A surface crowded with carboxylates is hard to grip, because each one that is buried needs a partner to replace the water it loses. This site on a putative 4-hydroxy-4-methyl-2-oxoglutarate aldolase from Pseudomonadota mixes such acids with a few hydrophobic side chains, a polar loop and an exposed strand.

Target: MTNWQDPRYKELSTAEISDALDFFGLPGPAHGLGCVTGDHKIMGRAFTVRFAPVDPLNAGTVGDFIDDVEETEIIVLDNEGRTDCTVWGGILSQIAKRKNLRGTVIHGVCRDSHEAMDCGYPIFSRGTFMRTGKDRVQVEEVGGAVSLGDVRVNPGDLLVGDRDGVVVIPFSRVLEVLERAVKTRQAEQDIIQATESGSSLRAAREALGYHTLQRKQAGQA

Starting nanobody: QVQLQESGGGLVQAGGSLRLSCAASGRGGYFLIMGWFRKAPGKEREFVAAIRVSGGDTYYADSVKGRFAFSRDNAKNTVYLQMNSLKPEDTAVYYCVADRRLNIDLENPNDWQYWGQGTQVTVSS

The predicted pose of the binder on its target:
Amino acid sequence: MTNWQDPRYKELSTAEISDALDFFGLPGPAHGLGCVTGDHKIMGRAFTVRFAPVDPLNAGTVGDFIDDVEETEIIVLDNEGRTDCTVWGGILSQIAKRKNLRGTVIHGVCRDSHEAMDCGYPIFSRGTFMRTGKDRVQVEEVGGAVSLGDVRVNPGDLLVGDRDGVVVIPFSRVLEVLERAVKTRQAEQDIIQATESGSSLRAAREALGYHTLQRKQAGQA
Amino acid sequence: QVQLQESGGGLVQAGGSLRLSCAASGRGGYFLIMGWFRKAPGKEREFVAAIRVSGGDTYYADSVKGRFAFSRDNAKNTVYLQMNSLKPEDTAVYYCVADRRLNIDLENPNDWQYWGQGTQVTVSS
Repeated sequence: MTNWQDPRYKELSTAEISDALDFFGLPGPAHGLGCVTGDHKIMGRAFTVRFAPVDPLNAGTVGDFIDDVEETEIIVLDNEGRTDCTVWGGILSQIAKRKNLRGTVIHGVCRDSHEAMDCGYPIFSRGTFMRTGKDRVQVEEVGGAVSLGDVRVNPGDLLVGDRDGVVVIPFSRVLEVLERAVKTRQAEQDIIQATESGSSLRAAREALGYHTLQRKQAGQA
Repeated sequence: QVQLQESGGGLVQAGGSLRLSCAASGRGGYFLIMGWFRKAPGKEREFVAAIRVSGGDTYYADSVKGRFAFSRDNAKNTVYLQMNSLKPEDTAVYYCVADRRLNIDLENPNDWQYWGQGTQVTVSS
């Protein structure tokens, strides 16, 4: 069983994870998304929902999936990045908060953001807009691959969100990415500590970066 | 880990009625559409009926229209197939089916991702 909930990982920033993804040549940072309901940190596995424009010959609905979301999951709503109608509103925010869900990430927009802010429910999106998705879009698939910007999200992938945005980690690679990010975080903290003790930035990087580089090169050979 | 459990099959006289049930266990809220197929001896699997989980729209094969009625109980996560005016030709194993995609080819058994184990319906003359 993959131990992505180790306490060492919950302190990682999206920036540290982004750098780890770059090290492995993986995509992940989702462009154009930010927290619209305050300053929240979230981490959880993707529960994915894909929307499409309403089919007047086979009209569907929105909103029925929430009863099946687990507490370790983040709801991921792909409305094709549309900003002209919403797939999440105040009723869903209150239900999600009562169910102790970790948050919602939207490739699109939400409404009633003040209600989500007031109850402390994290929403990351491209922004807010007041117009309902009812009769404009419909759920087309639950539990399949979706998009956040140009980033693919498979069901169960790990999402991390903070003040800087949202990053996606392929679950098959999650432990190696998180461990790399922990290593980078420790090196940065060691450099900061050295400069607080009087070292120049140049000297701290030289002393601490050399040791870290030697160990990594030996392990990679 | 989703399982579909059928019940309500059995032996009935021609002209009689049976009510099939299918309950989804596990993460059944993923399903956007549920339905029934049947397989008679010596025949291929045949579409019988489908229902959209949200909205309640129903679809029927021509051979059962007007005789079969499909419904869902959202509170119990269960679907029902009321089969009336049964004929010997309705004798088959009936399979509950489901999918997490809304727009699939309903009549193609290979498009449906989730299948129950089946329940036998026998209509005697």

Structures and outcomes here are computed rather than measured, with each edit's effect inferred from a predicted interface. Numbering is sequential along each chain, not by an antibody scheme.

Initially, the binder's CDR1 lies against target Phe47, Asp68, Glu70, Glu73 and the strand from Val139 to Val142. CDR2 meets target Asn58 and Thr61, while CDR3 pairs its backbone with that strand. Each design is compared with the reference, the best so far, beginning with this nanobody.

Problem: If a design with asparagine in place of Gly28 were built, would it bind better than the reference?

Solution: Probably not; it is predicted to fall short. Gly28 in CDR1 has no stable target contact, and the edited binder cannot be placed reliably, so contacts do not explain the loss.

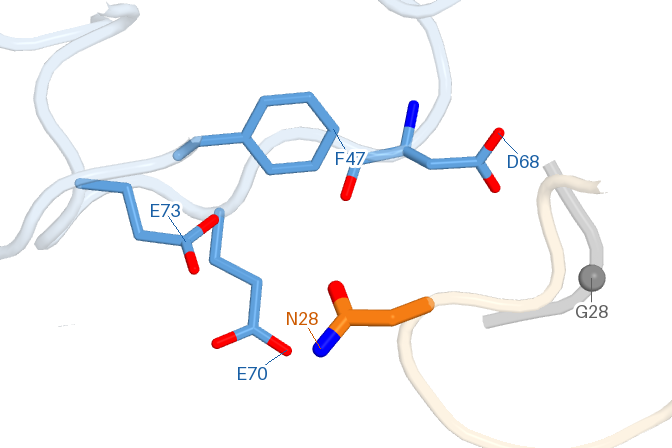
Asparagine (orange) in place of Gly28 (gray), overlaid on the reference pose, with target Phe47, Asp68, Glu70 and Glu73 in blue. In every panel, a dashed line is a polar contact in that particular model; some don't hold up in repeat predictions, and the text doesn't count them.

Problem: How does leucine in place of Arg101 affect affinity?

Solution: Predicted affinity drops sharply. Arg101 in CDR3 rests against target Glu141, whereas the leucine design finds no convincing binding position. A long, positive side chain plausibly suits this acidic strand better than a hydrocarbon.

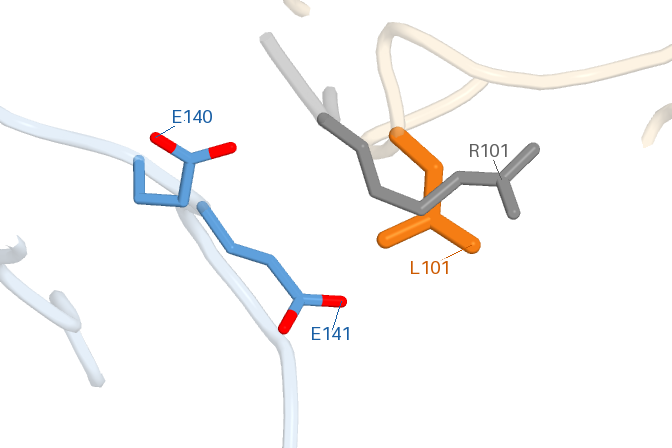
Leucine in place of Arg101, with target Glu140 and Glu141.

Problem: Does arginine in place of Tyr30 make a better binder?

Solution: No, it is predicted to make a worse one. Tyr30 in CDR1 lies against target Phe47 and Val142. Arginine keeps Phe47, forms a salt bridge to Glu73 and hydrogen-bonds through its backbone to Asp68, but leaves Val142. Binder Arg27 and Tyr59 also lose hydrogen bonds, and the new charge pair apparently cannot cover these losses.

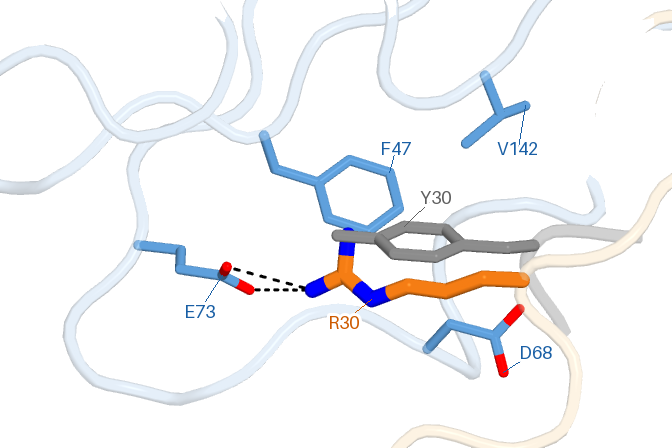
Arginine in place of Tyr30, with target Phe47, Asp68, Glu73 and Val142.

Problem: Would a design with asparagine in place of Ser54, proline in place of Arg101 and lysine in place of Leu102 beat the reference?

Solution: Probably not; it is expected to fall far short. In the reference, Ser54 hydrogen-bonds to target Thr61, Arg101 touches target Glu141, and Leu102 pairs backbones with target Glu140. No dependable complex emerges after the edits. Proline might distort the CDR3 pairing, though its effect is not isolated.

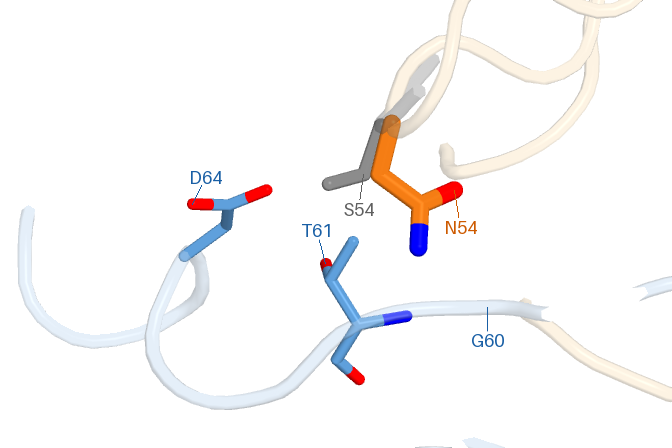
Asparagine in place of Ser54, overlaid on the reference pose, with target Gly60, Thr61 and Asp64.

Problem: What happens to affinity with arginine in place of Gly28 and asparagine in place of both Asp57 and Asp105?

Solution: Predicted affinity rises greatly, and this design becomes the reference. None of the old residues holds the target steadily. Arg28 now lies against target Phe47 and Asp68 and forms salt bridges to Glu70 and Glu73, while binder Arg27 gives up its bonds to Asp68 and Glu73. Asn57 in CDR2 hydrogen-bonds to target Asn58; Asn105 in CDR3 has no lasting contact. All three edits make the binder more positive, which may suit an acidic site, but none can be credited alone.

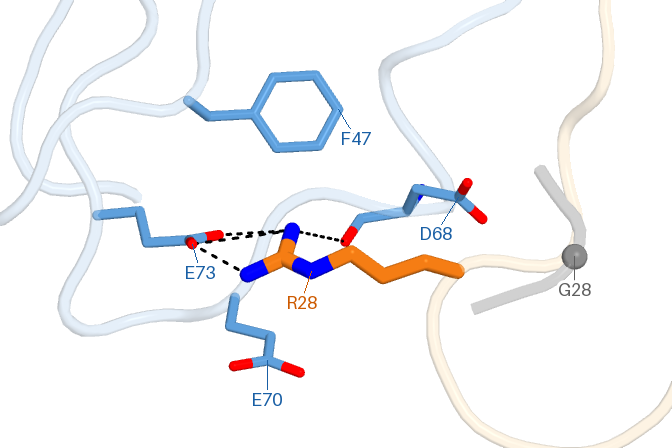
Arginine in place of Gly28, with target Phe47, Asp68, Glu70 and Glu73.

Problem: Does isoleucine in place of Asn57 improve the binder?

Solution: No, predicted binding is about the same, so Asn57 stays. A hydrogen bond to target Asn58 gives way to nonpolar contact with the same residue, apparently an even trade.

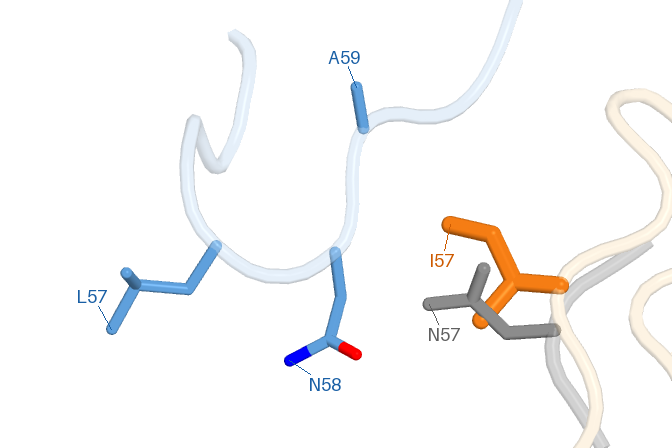
Isoleucine in place of Asn57, with target Leu57, Asn58 and Ala59.

Problem: Would methionine in place of Arg27, isoleucine in place of Leu32, tryptophan in place of Tyr59 and threonine in place of Arg101 together outdo the reference?

Solution: Probably not; modelled binding is far weaker. The old residues supply, respectively, a salt bridge to target Glu70, packing along Val139 to Glu141, a hydrogen bond to Asn58 and contact with Glu141. The new binder's placement is uncertain, and with every CDR altered, no single cause stands out.

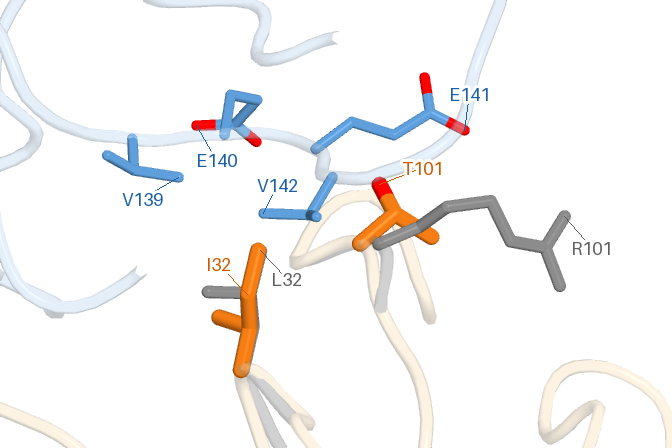
Isoleucine in place of Leu32 and threonine in place of Arg101, with target Val139 to Val142.

Problem: What does serine in place of Gly29 do to affinity?

Solution: Computed affinity increases, and serine joins the reference. Either residue hydrogen-bonds through its backbone to target Asp68, and binder Arg28 actually loses its salt bridge to target Glu70, so contacts do not account for the gain. Serine, being less flexible than glycine, may steady CDR1.

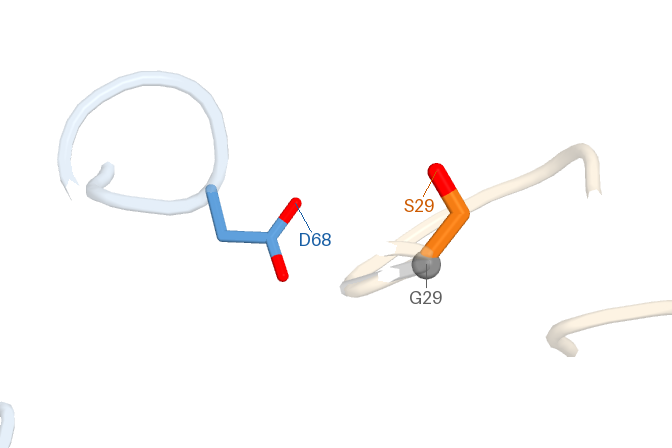
Serine in place of Gly29, with target Asp68.

Problem: Is the binder better with asparagine in place of Arg28, tyrosine in place of Arg52, proline in place of Val53 and glutamate in place of Ser54?

Solution: No, it is predicted to be much worse. Asn28 loses arginine's hold on target Phe47, Asp68 and Glu73, although binder Arg27 picks up Glu73. Tyr52 touches target Asn58 without the former hydrogen bond, and Pro53 only grazes target Thr61. Glu54 abandons serine's bond to Thr61 and sits near target Asp64, where like charges probably repel.

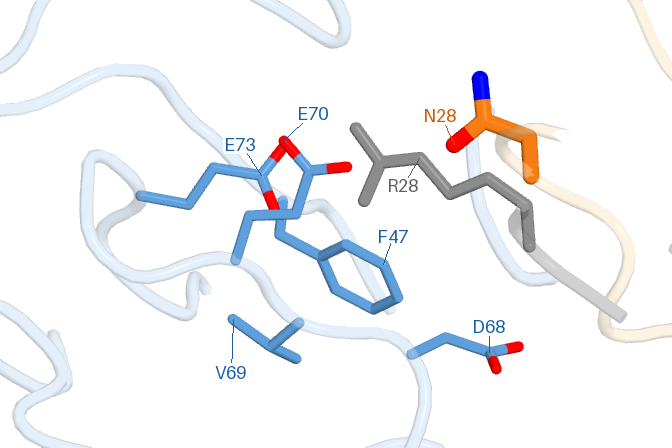
Asparagine in place of Arg28, with target Phe47, Asp68, Glu70 and Glu73.

Problem: If built, would a design with methionine in place of Arg28, alanine in place of Asn57 and isoleucine in place of Leu102 surpass the reference?

Solution: Probably not; it is predicted to trail badly. Met28 still touches target Phe47 but loses the Glu73 salt bridge and the bond to Asp68's backbone, and binder Ser29 and Tyr30 lose their bonds to Asp68 too. Ala57 sheds only faint contacts, while Ile102 preserves the pairing with target Glu140. This suggests, without isolating it, that position 28 needs arginine's charged tip as well as its length.

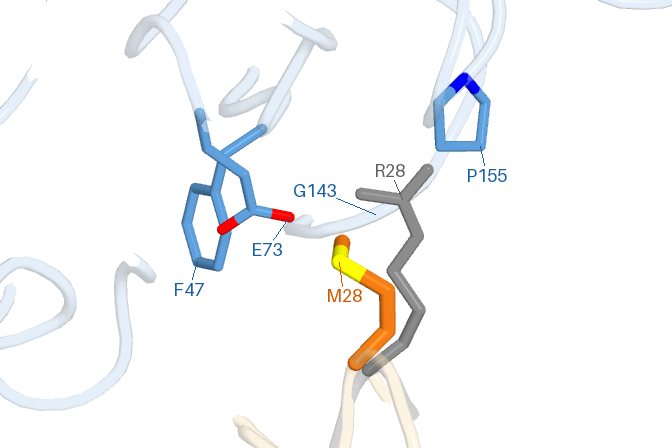
Methionine in place of Arg28, the old binder overlaid on the new pose, with target Phe47, Glu73, Gly143 and Pro155.

Problem: How does affinity respond to phenylalanine in place of both Leu32 and Tyr59, lysine in place of Arg52 and isoleucine in place of Gly55?

Solution: Modelled affinity falls steeply. In the reference, Leu32 lies along target Val139 to Val142, Arg52 and Tyr59 hydrogen-bond to target Asn58, and Gly55 brushes target Thr61. Added bulk or altered hydrogen-bond donors could be responsible, but there is no trustworthy new structure to tell.

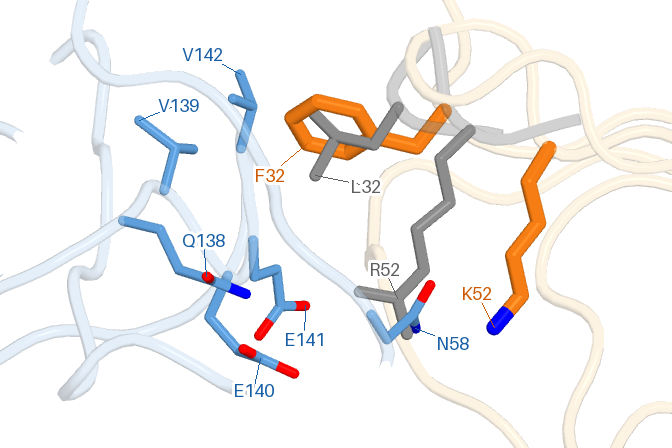
Phenylalanine in place of Leu32 and lysine in place of Arg52, with target Asn58 and Gln138 to Val142.

Problem: Do asparagine in place of Arg28, valine in place of Ile33 and serine in place of both Asn57 and Asn103 make a better binder?

Solution: No, a far worse one is predicted. Ser103 gains a hydrogen bond to target Glu140, and neither Val33 nor Ser57 engages the target. Asn28 scarcely reaches target Glu73, the binder shifts, and hydrogen bonds to target Asp68 and Asn58 disappear. Losing Arg28 is again a plausible cause.

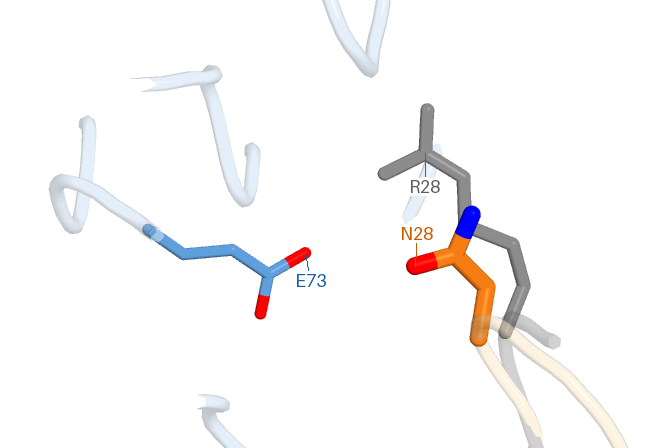
Asparagine in place of Arg28, the old binder overlaid on the new pose, with target Glu73.

Problem: Would proline in place of Val53, glutamine in place of Ser54, serine in place of Gly55 and glutamate in place of Asp111 together beat the reference?

Solution: Most likely, yes; predicted binding improves, and all four edits enter the reference. Where Ser54 bonds to target Thr61, the longer Gln54 lies along Thr61, Gly63 and Asp64, hydrogen-bonding to Asp64's backbone and side chain. Its neutral amide can donate to a carboxylate, as glutamate cannot, and may drive the gain. Ser55 only skims the target, Pro53 and Glu111 make no stable contact, and binder Asn103 gains a bond to target Glu140.

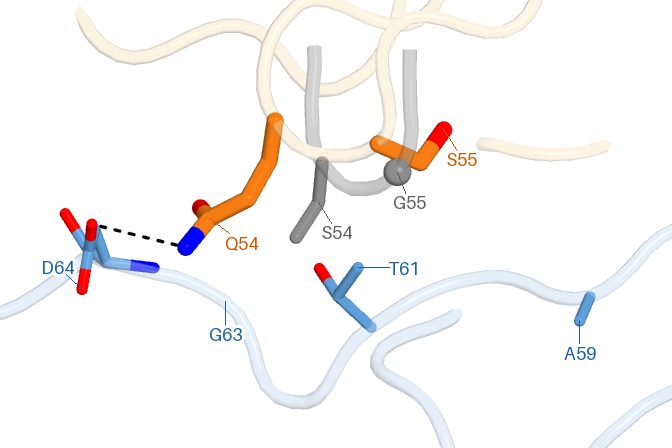
Glutamine in place of Ser54 and serine in place of Gly55, with target Ala59, Thr61, Gly63 and Asp64.

Problem: What effect does lysine in place of Arg100 have on affinity?

Solution: No discernible effect is predicted, so Arg100 stays. Lysine adds a salt bridge to target Asp68 and gives up packing against Val142, but keeps the backbone pairing with Val142, which may matter more at this CDR3 position.

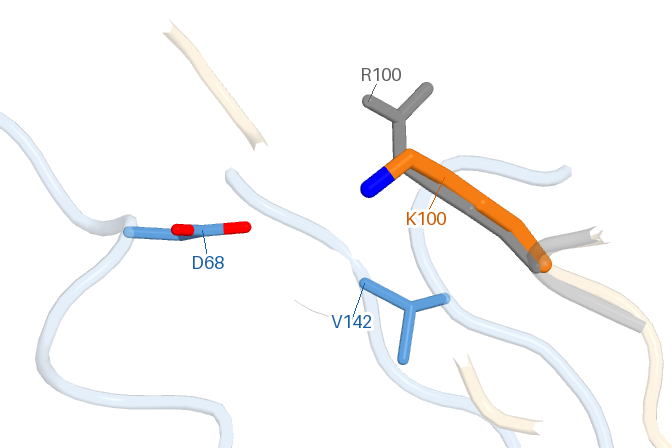
Lysine in place of Arg100, with target Asp68 and Val142.

Problem: Is the binder improved by leucine in place of Tyr30, threonine in place of Leu32, glutamine in place of Arg52 and alanine in place of Ser55?

Solution: No, it is expected to bind far worse. In the reference, Tyr30 covers target Gly63, Asp64, Phe65 and Val142 and bonds to Asp64's backbone; Leu30 instead lies against the acids Asp67 and Asp68. Thr32 retains only a trace of leucine's strand contact. Gln52 moves its hydrogen bond from the backbone of target Asn58 to that of Ala59, while Ala55 remains marginal. Lost hydrophobic packing seems a likely contributor.

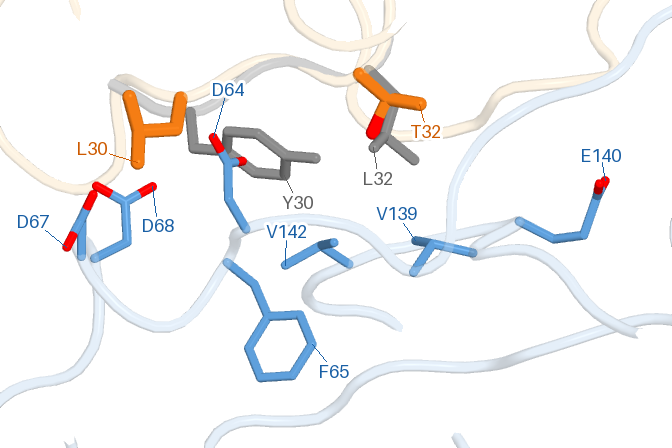
Leucine in place of Tyr30 and threonine in place of Leu32, with target Asp64, Phe65, Asp67, Asp68, Val139, Glu140 and Val142.

Problem: Would a design with leucine in place of Tyr30, glutamine in place of Arg52, threonine in place of Gln54 and proline in place of Arg101 bind better than the reference?

Solution: Probably not; it is predicted to fall far behind. The edits remove the tyrosine and glutamine that hold target Asp64 and the arginines that meet target Asn58 and Glu141. With no reliable arrangement for the new complex, the loss cannot be apportioned.

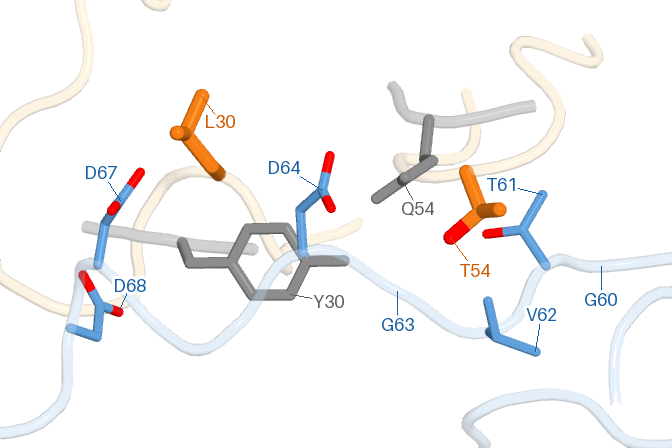
Threonine in place of Gln54 and leucine in place of Tyr30, overlaid on the reference pose, with target Gly60 to Asp64, Asp67 and Asp68.

The best design carries Arg28, Ser29, Pro53, Gln54, Ser55, Asn57, Asn105 and Glu111, and is predicted to bind far better than the starting nanobody, with a confidently modelled interface.

Its sequence: QVQLQESGGGLVQAGGSLRLSCAASGRRSYFLIMGWFRKAPGKEREFVAAIRPQSGNTYYADSVKGRFAFSRDNAKNTVYLQMNSLKPEDTAVYYCVADRRLNINLENPNEWQYWGQGTQVTVSS

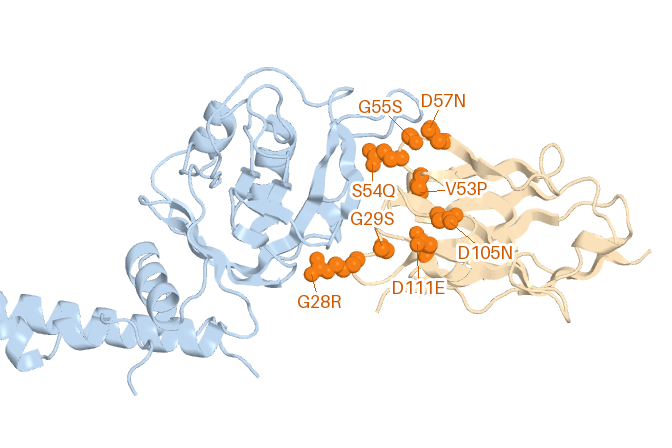
The final complex, with the target pale blue, the binder pale orange and side chains that differ from the start as orange spheres.

In CDR1, the predictions favor arginines at 27 and 28 facing target Glu70 and Glu73, serine over glycine at 29 beside Asp68, and an aromatic Tyr30 and hydrophobic Leu32 around target Val142. In CDR2, they favor hydrogen-bond donors: Arg52 and Tyr59 for target Asn58, and a neutral amide at 54 for target Asp64. Position 57 accepts asparagine or isoleucine. In CDR3, they favor a backbone that pairs with target Glu140 and Val142, with arginine or lysine at 100 and arginine at 101.

They disfavor asparagine at 28, arginine at 30 and leucine at 101. On the weaker evidence of combined edits, they also argue against losing Arg28, putting an acid at 54 or proline at 101, and shrinking the side chains at 30 and 32. Even on this acidic target, an extra salt bridge is not predicted to help where it costs existing packing.